Mutating a nanobody against a zinc-binding dehydrogenase

The target was a zinc-binding dehydrogenase from Streptosporangiaceae.

Target sequence: MLVHRAAGGVGHLAVQIAKARGAHVSGTARAAKHEFLRGLGADHLIDYTAEDFVASAGPVDVVLNLLGGEHGERSAAALRPDGLLIAAIGGNPGITAQRAAELGIRLQVVSVRPLARDLTELASLVEAGRLRVHVDQIVPLAEAAKAHELGQTGRTTGKIVLVP

Starting nanobody, numbered sequentially along the chain: QVQLVESGGGSVQAGGSLRLSCAASGSTLSTYNVGWYRQAPGKQRELVAAILWNGGTYYADFVKGRFTISRDNAKNTVYLQMNSLKPEDTAVYYCKAIDMARYRGGYFEDYWGQGTQVTVSS

Backbone model:
């Protein structure tokens, strides 16, 4: 499995969940994040500023595209035949259903759905020591604009938490 | 570089059949995914059917059961057998080849034919 933005808020959880499910996990992140991700169980780490993840990671069974549209075809190129591209960010996979068919891959666009069963499964992983939420910064709620600015840098590790 | 030439288009009555051919030169299609596309006047070009380098096939929902895509490696040619044709199938049909062994500059290289006209009269 290849996870884009693996050190991000969604990415660092996806790495751990995939490892808890027995996957081999490759992740894209800046080199400064690699020790953190290795500590979460990532098997292969790719600095996307220094190397091509298609050549370094492929072929993989699944790509979790957390980068958005401009990496859709590149992510597809890392997949094995009939591999799965999952797009979560804004519902924009960066590749059309027609293009996915032409390349011989499957495409899944995922929206956020707050289901009690899913939250219960996440809590079970946390209780078992298989899932840890990394908090990058704690920001007062009154300063929410600062938290948005920090998130927009793309350089945060894990989650930013707002507190009353 | 691969070059593609479509043939087999023409006029046919509704309910009739045509067989389109996409003949390749300059390269063998062994590592290529090949698709048939159509473009009706005023519409966007749409995928009709594809055959993958590993033999897998895809059909658009609107043509399933009527069209069959196939490959003849000896002739370096991909075919689209079109049965039970409808006036709505009237379009220019294009073949496209994608070299799955060659990934450059963030995408796979696409090679298009010039197209062949299919006209289905009621």
């Amino acid at each position: 499995m290849l996870v884009h933005r693996a050190a991000g808020g969604v990415g660092h959880l996806a790495v751990q969940i995939a490892k808890a499910r027995g996957a081999h996990v490759s992740g894209t992140a800046r080199a400064a994040k690699h020790e953190f991700l290795r500590g979460l169980g990532a098997d292969h780490l790719i600095d996307y500023t220094a190397e091509d993840f298609v050549a370094s990671a492929g072929p993989v069974d699944v790509v979790l595209n957390l980068l958005g549209g401009e990496h859709g075809e590149r992510s597809a190129a890392a997949l094995r035949p009939d591999g799965l591209l999952i797009a979560a960010i804004g519902g924009n996979p960066g590749i059309t259903a027609q293009r996915a068919a032409e390349l011989g891959i499957r495409l899944q666009v995922v929206s956020v759905r707050p289901l009690a069963r899913d939250l219960t499964e996440l809590a079970s992983l946390v209780e078992a020591g298989r899932l840890r939420v990394h908090v990058d910064q704690i920001v007062p709620l009154a300063e929410a604009a600062k938290a948005h600015e920090l998130g927009q840098t793309g350089r945060t590790t894990g989650k930013i938490v707002l507190v009353p | 570089q691969v070059q593609l030439v479509e043939s087999g288009g023409g006029s046919v009555q509704a309910g009739g059949s045509l067989r389109l051919s996409c003949a390749a030169s300059g390269s063998t299609l062994s590592t290529y995914n090949v698709g048939w596309y159509r473009q009706a006047p005023g519409k966007q070009r749409e995928l009709v059917a594809a055959i993958l380098w590993n033999g897998g096939t895809y059909y658009a929902d609107f043509v399933k059961g009527r069209f069959t895509i196939s490959r003849d490696n000896a002739k370096n040619t991909v075919y689209l057998q079109m049965n039970s044709l409808k006036p709505e199938d009237t379009a220019v049909y294009y073949c496209k080849a994608i070299d799955m062994a060659r990934y450059r500059g963030g995408y796979f290289e696409d090679y298009w034919g010039q197209g062949t006209q299919v006209t289905v009269s009621s």

Every structure and binding outcome here was predicted by computation rather than measured.

Asp110Tyr, in the nanobody's CDR3, was predicted to disfavor binding. Asp110 had formed a salt bridge with target Arg99, and the mutant could not be placed reliably on the target. Tyrosine carries no negative charge, so losing that pairing was a plausible cause.

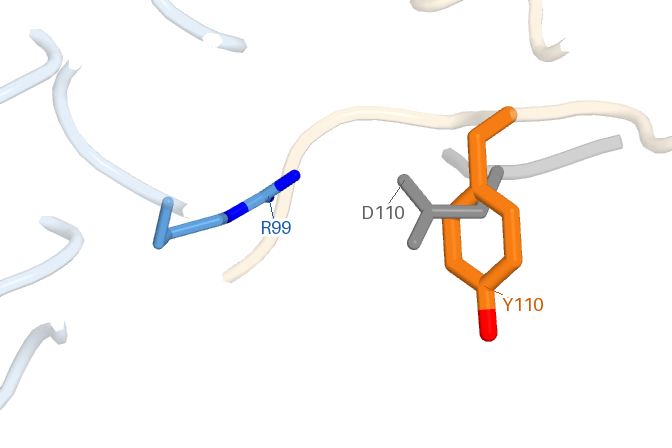
Asp110Tyr beside target Arg99, with the old side chain gray, the new one orange and the target blue. The close-ups each come from a single predicted structure, whose polar contacts are dashed; a bond that most other predictions lack is treated as absent in the text.

Judged against the parent sequence, Tyr58Phe in CDR2 left predicted binding about the same. Both rings rested against target Ala101, suggesting that the hydroxyl added little to this nonpolar contact. The parent kept Tyr58.

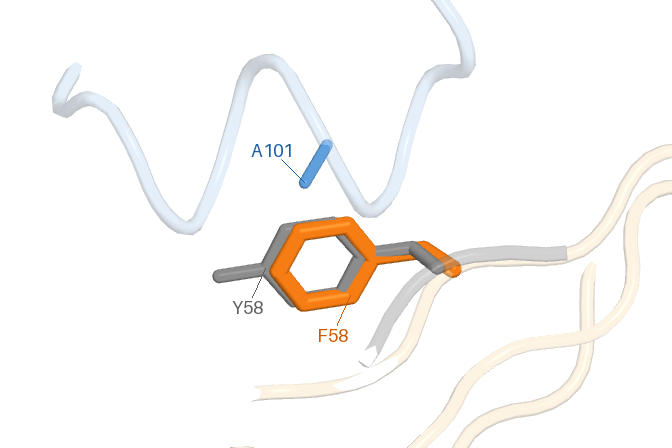
Tyr58Phe next to target Ala101.

With Tyr58Glu/Tyr103Trp, predicted affinity worsened. Nanobody Tyr58 had covered target Ala101, while Tyr103 in CDR3 lay against target Val54, Arg74 and Ala77. No dependable binding arrangement emerged, and either the charge beside a methyl group or the larger ring could have been responsible.

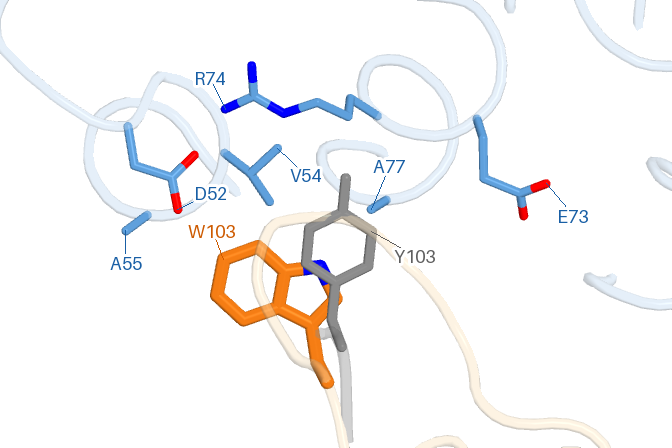
Tyr103Trp with nearby target residues including Val54, Arg74 and Ala77.

Asn33Tyr/Lys96Gln, spanning CDR1 and CDR3, disfavored modelled binding. Both original residues had held target Glu102, Asn33 by a hydrogen bond to its backbone and Lys96 by a salt bridge. The mutant's placement was uncertain. Glutamine would remove a positive charge near target Arg99, but that relief apparently did not offset the pair's costs.

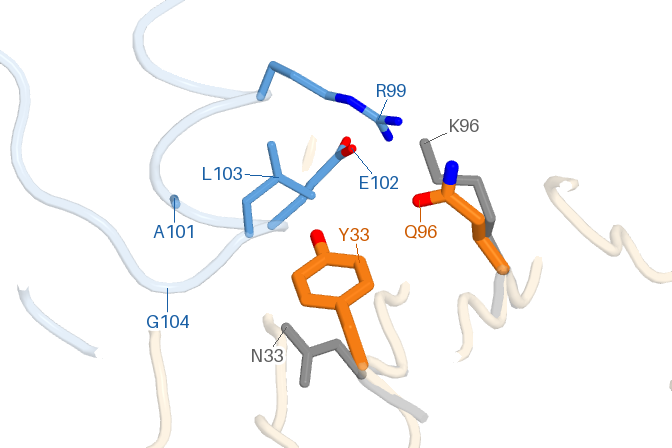
Asn33Tyr/Lys96Gln overlaid on the parent's pose, near target Arg99 and Glu102.

Relative to the parent sequence, Leu52Asn/Lys96Tyr diminished predicted binding. Leu52 in CDR2 had sat against target Gly104, and nanobody Lys96 again lost the charge that paired with target Glu102. That shared loss hinted that the lysine mattered, although it was never mutated alone and this mutant gave no trustworthy complex.

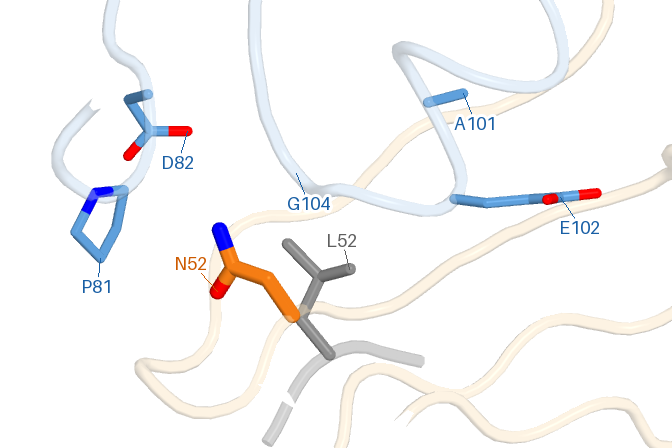
Leu52Asn near target Ala101, Glu102 and Gly104.

Next came Asp110Trp, and expected affinity fell. The model found no convincing fit once the salt bridge to target Arg99 was impossible. Two aromatic replacements had now fared alike, consistent with a need for an acid or an intolerance of bulk.

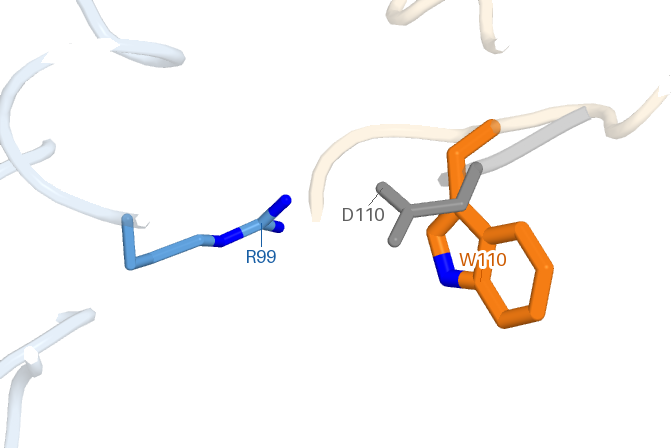
Asp110Trp superimposed on the parent's pose, beside target Arg99.

Ile98Gln/Tyr107Arg, both in CDR3, was computed to disfavor binding. Ile98 had contacted target Glu102 and Leu103, and nanobody Tyr107 had leaned on target Glu73. Arginine might in principle pair with that glutamate, but the complex was too uncertain to tell. Trading two packing side chains for more polar ones may have been the cost.

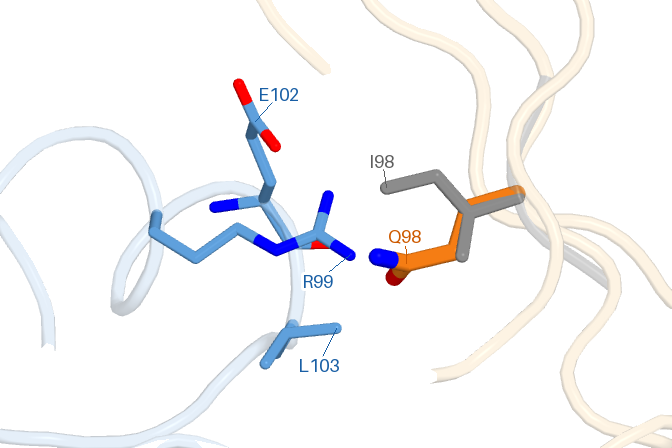
Ile98Gln overlaid on the parent's pose, with target Arg99, Glu102 and Leu103.

Compared with the still unchanged parent sequence, Ala101Pro in CDR3 improved predicted binding. The alanine had made no lasting contact, and the proline only grazed target Ala77. Elsewhere, nanobody Tyr103, Tyr107 and Phe108 gained packing against target Pro59, Arg74 and Ala76, respectively, while framework Tyr37 lost its packing against target Glu102. Proline restricts the backbone, so it may have shaped the loop to present its neighbors better. This mutant became the parent.

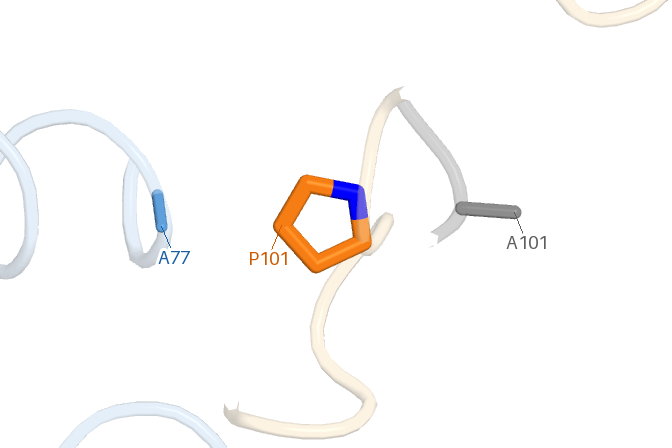
Ala101Pro near target Ala77, with the earlier nanobody overlaid on the new pose.

With Leu52His/Asn54Tyr in CDR2, predicted affinity improved. His52 kept the leucine's contact with target Gly104 and added a hydrogen bond to the backbone of target Ala101. Where nanobody Asn54 had only brushed target Pro81, Tyr54 lay against target Pro81 and Gly104 and hydrogen-bonded to the latter's backbone. Rings bearing polar groups seemed to suit this exposed backbone, though neither mutation was tested alone. Nanobody Asn33 also gained a bond to the backbone of target Leu103, Tyr37 regained its packing, and Tyr103 lost target Pro59. Both mutations were carried forward.

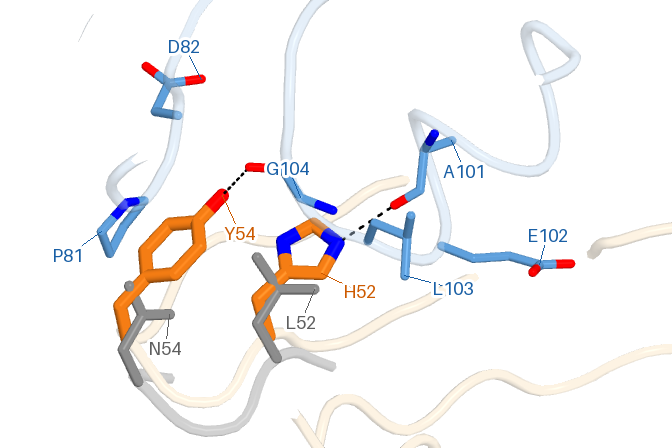
Leu52His/Asn54Tyr with target residues including Pro81, Ala101 and Gly104.

Phe108Tyr in CDR3 strongly disfavored modelled binding. The phenylalanine had nestled among target Glu73, Ala76, Ala77 and Leu103, whereas the tyrosine held no consistent contact. Nanobody Met100 also replaced Ile98 against target Leu103. Burying a hydroxyl in this largely nonpolar patch was probably unfavorable, and the mutation was dropped.

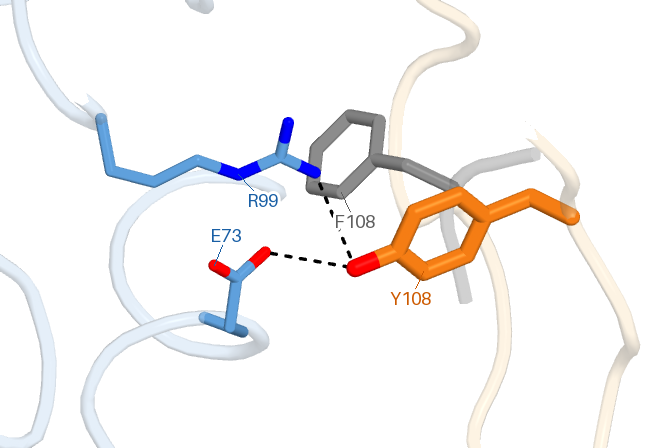
Phe108Tyr near target Glu73 and Arg99, with the earlier nanobody overlaid on the new pose.

Against the parent sequence, Phe108Val/Glu109Tyr in CDR3 gave better predicted binding. Val108 only skimmed target Glu73, Arg99 and Leu103, and nanobody residue 109 had no stable contact before or after, so direct contacts did not explain the gain. The loop may have resettled, since nanobody Met100 picked up target Leu103 and nanobody Tyr103 reached target Gly58 and Pro59. Both mutations joined the parent, their separate contributions unknown.

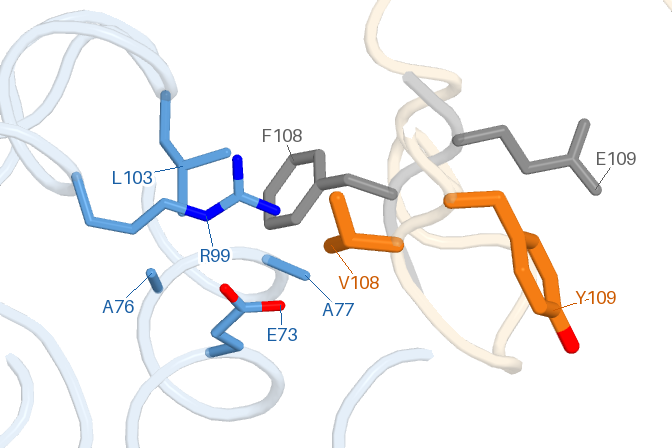
Phe108Val/Glu109Tyr with target Glu73, Ala76, Ala77, Arg99 and Leu103.

For Arg104Met in CDR3, computed affinity worsened. The arginine had lightly touched target Ala55, and the methionine made a similarly faint contact with target Asp52. These contacts did not account for the decline, and the arginine stayed.

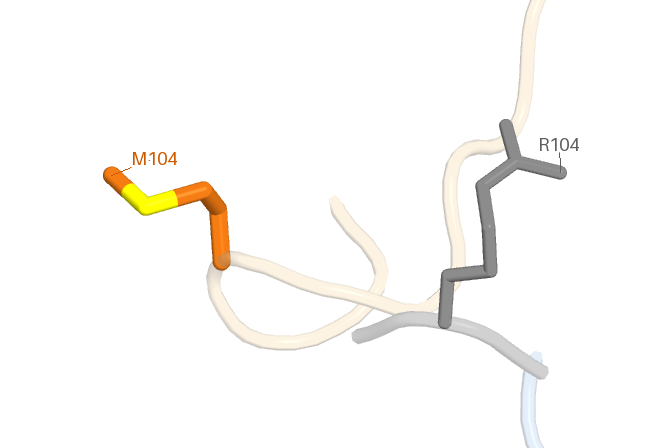
Arg104Met with the earlier nanobody overlaid on the new pose and no target residue close enough to draw.

Tyr54Phe/Arg104Asn was predicted to disfavor binding heavily. Phe54 lay against target Pro81, Asp82 and Gly104 but lacked the tyrosine's hydrogen bond, and nanobody Asn104 lost the faint contact with target Ala55. Nanobody Pro101 also came off target Ala77, and Tyr103 off target Gly58 and Ala78. The missing hydroxyl may have mattered, but replacing Arg104 had already hurt on its own.

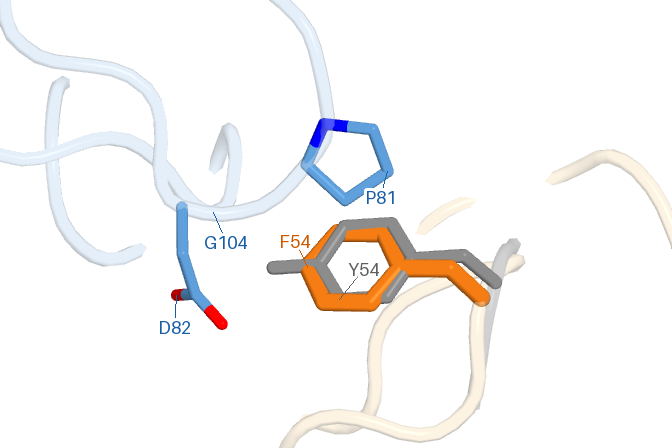
Tyr54Phe beside target Pro81, Asp82 and Gly104.

Compared with the parent sequence, Gly106Tyr/Asp110Tyr in CDR3 greatly diminished expected binding. The backbone of Gly106 had hydrogen-bonded to target Asp52, and nanobody Asp110 had paired with target Arg99. The mutant had no reliable placement. Asp110Tyr had been unfavorable alone, and a ring replacing glycine may also have distorted the loop.

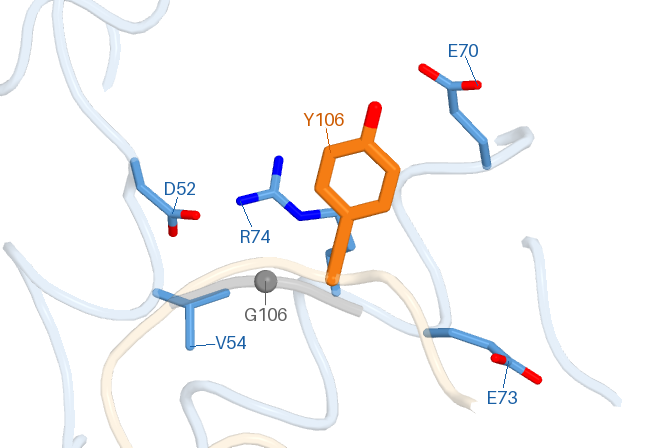
Gly106Tyr superimposed on the parent's pose, near target Asp52, Glu73 and Arg74.

With His52Leu/Arg104Tyr, predicted affinity dropped sharply. Leu52 still touched target Gly104 but could not make histidine's hydrogen bonds to the backbone of target Ala101 and Gly104. Nanobody Tyr104, like the arginine, just grazed target Ala55. Nanobody Asn33 lost its bond to target Leu103, while Tyr54 and Tyr103 lost packing against target Gly104 and Ala78, respectively. This fitted a role for the histidine's bonds, although the arginine's removal confounded it.

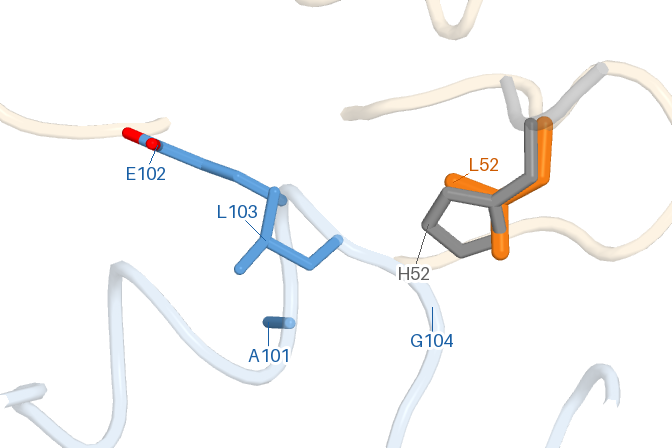
His52Leu alongside target Ala101, Glu102, Leu103 and Gly104.

Ala50Phe/Asp110Asn strongly disfavored computed binding and was not kept. Ala50 in CDR2 had just reached target Ala101, so phenylalanine may have crowded that spot. Asparagine preserved the size of nanobody Asp110 but not the charge that paired with target Arg99. With two changes and no credible complex, neither explanation could be singled out.

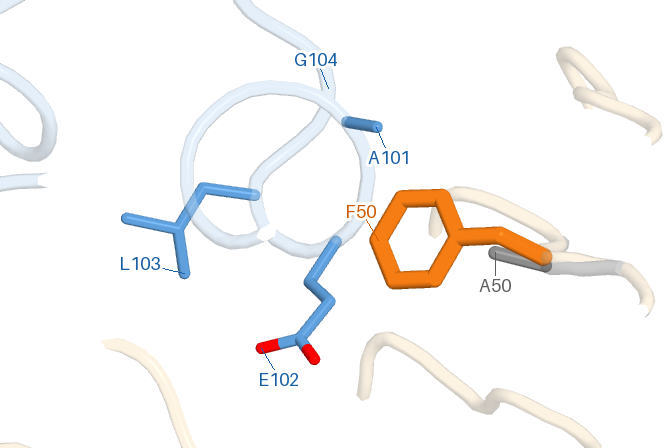
Ala50Phe overlaid on the parent's pose, near target Ala101 through Gly104.

The best design carried Leu52His/Asn54Tyr/Ala101Pro/Phe108Val/Glu109Tyr. It was predicted to bind far better than the starting nanobody, with moderate confidence in the modelled interface.

Final sequence: QVQLVESGGGSVQAGGSLRLSCAASGSTLSTYNVGWYRQAPGKQRELVAAIHWYGGTYYADFVKGRFTISRDNAKNTVYLQMNSLKPEDTAVYYCKAIDMPRYRGGYVYDYWGQGTQVTVSS

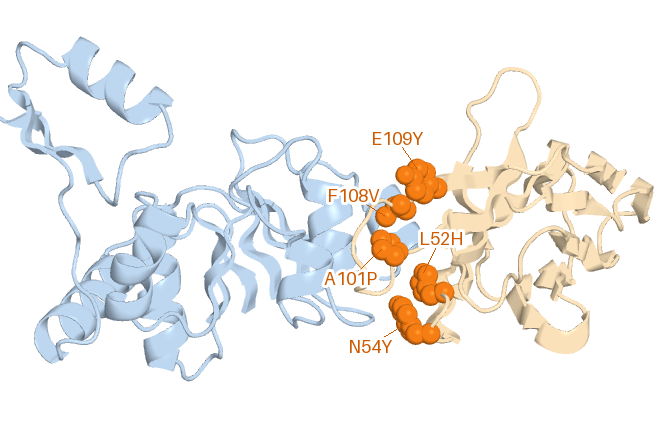
The whole final complex, with the target pale blue, the nanobody pale orange and side chains that differ from the start as orange spheres.

Overall, the predictions favored a binder that engaged the target's Gln98 to Gly104 stretch through complementary charges and hydrogen bonds. That meant an acid at nanobody position 110 for target Arg99, and nanobody Lys96, Asn33 and Tyr37 around target Glu102. In CDR2 they favored His52 and Tyr54 together, rings able both to pack and to bond to the target's backbone, while either tyrosine or phenylalanine served at position 58.

In CDR3, they favored proline at 101 and the Val108/Tyr109 pair, with Met100 against target Leu103, Tyr103 against target Gly58, Pro59, Ala78 and Leu79, and Tyr107 against target Arg74. They argued against tyrosine at nanobody position 108 and against replacing Asp110 or Arg104, even though the latter made little contact. From paired mutations only, they also discouraged replacing nanobody Lys96 or adding bulk at positions 50 and 106.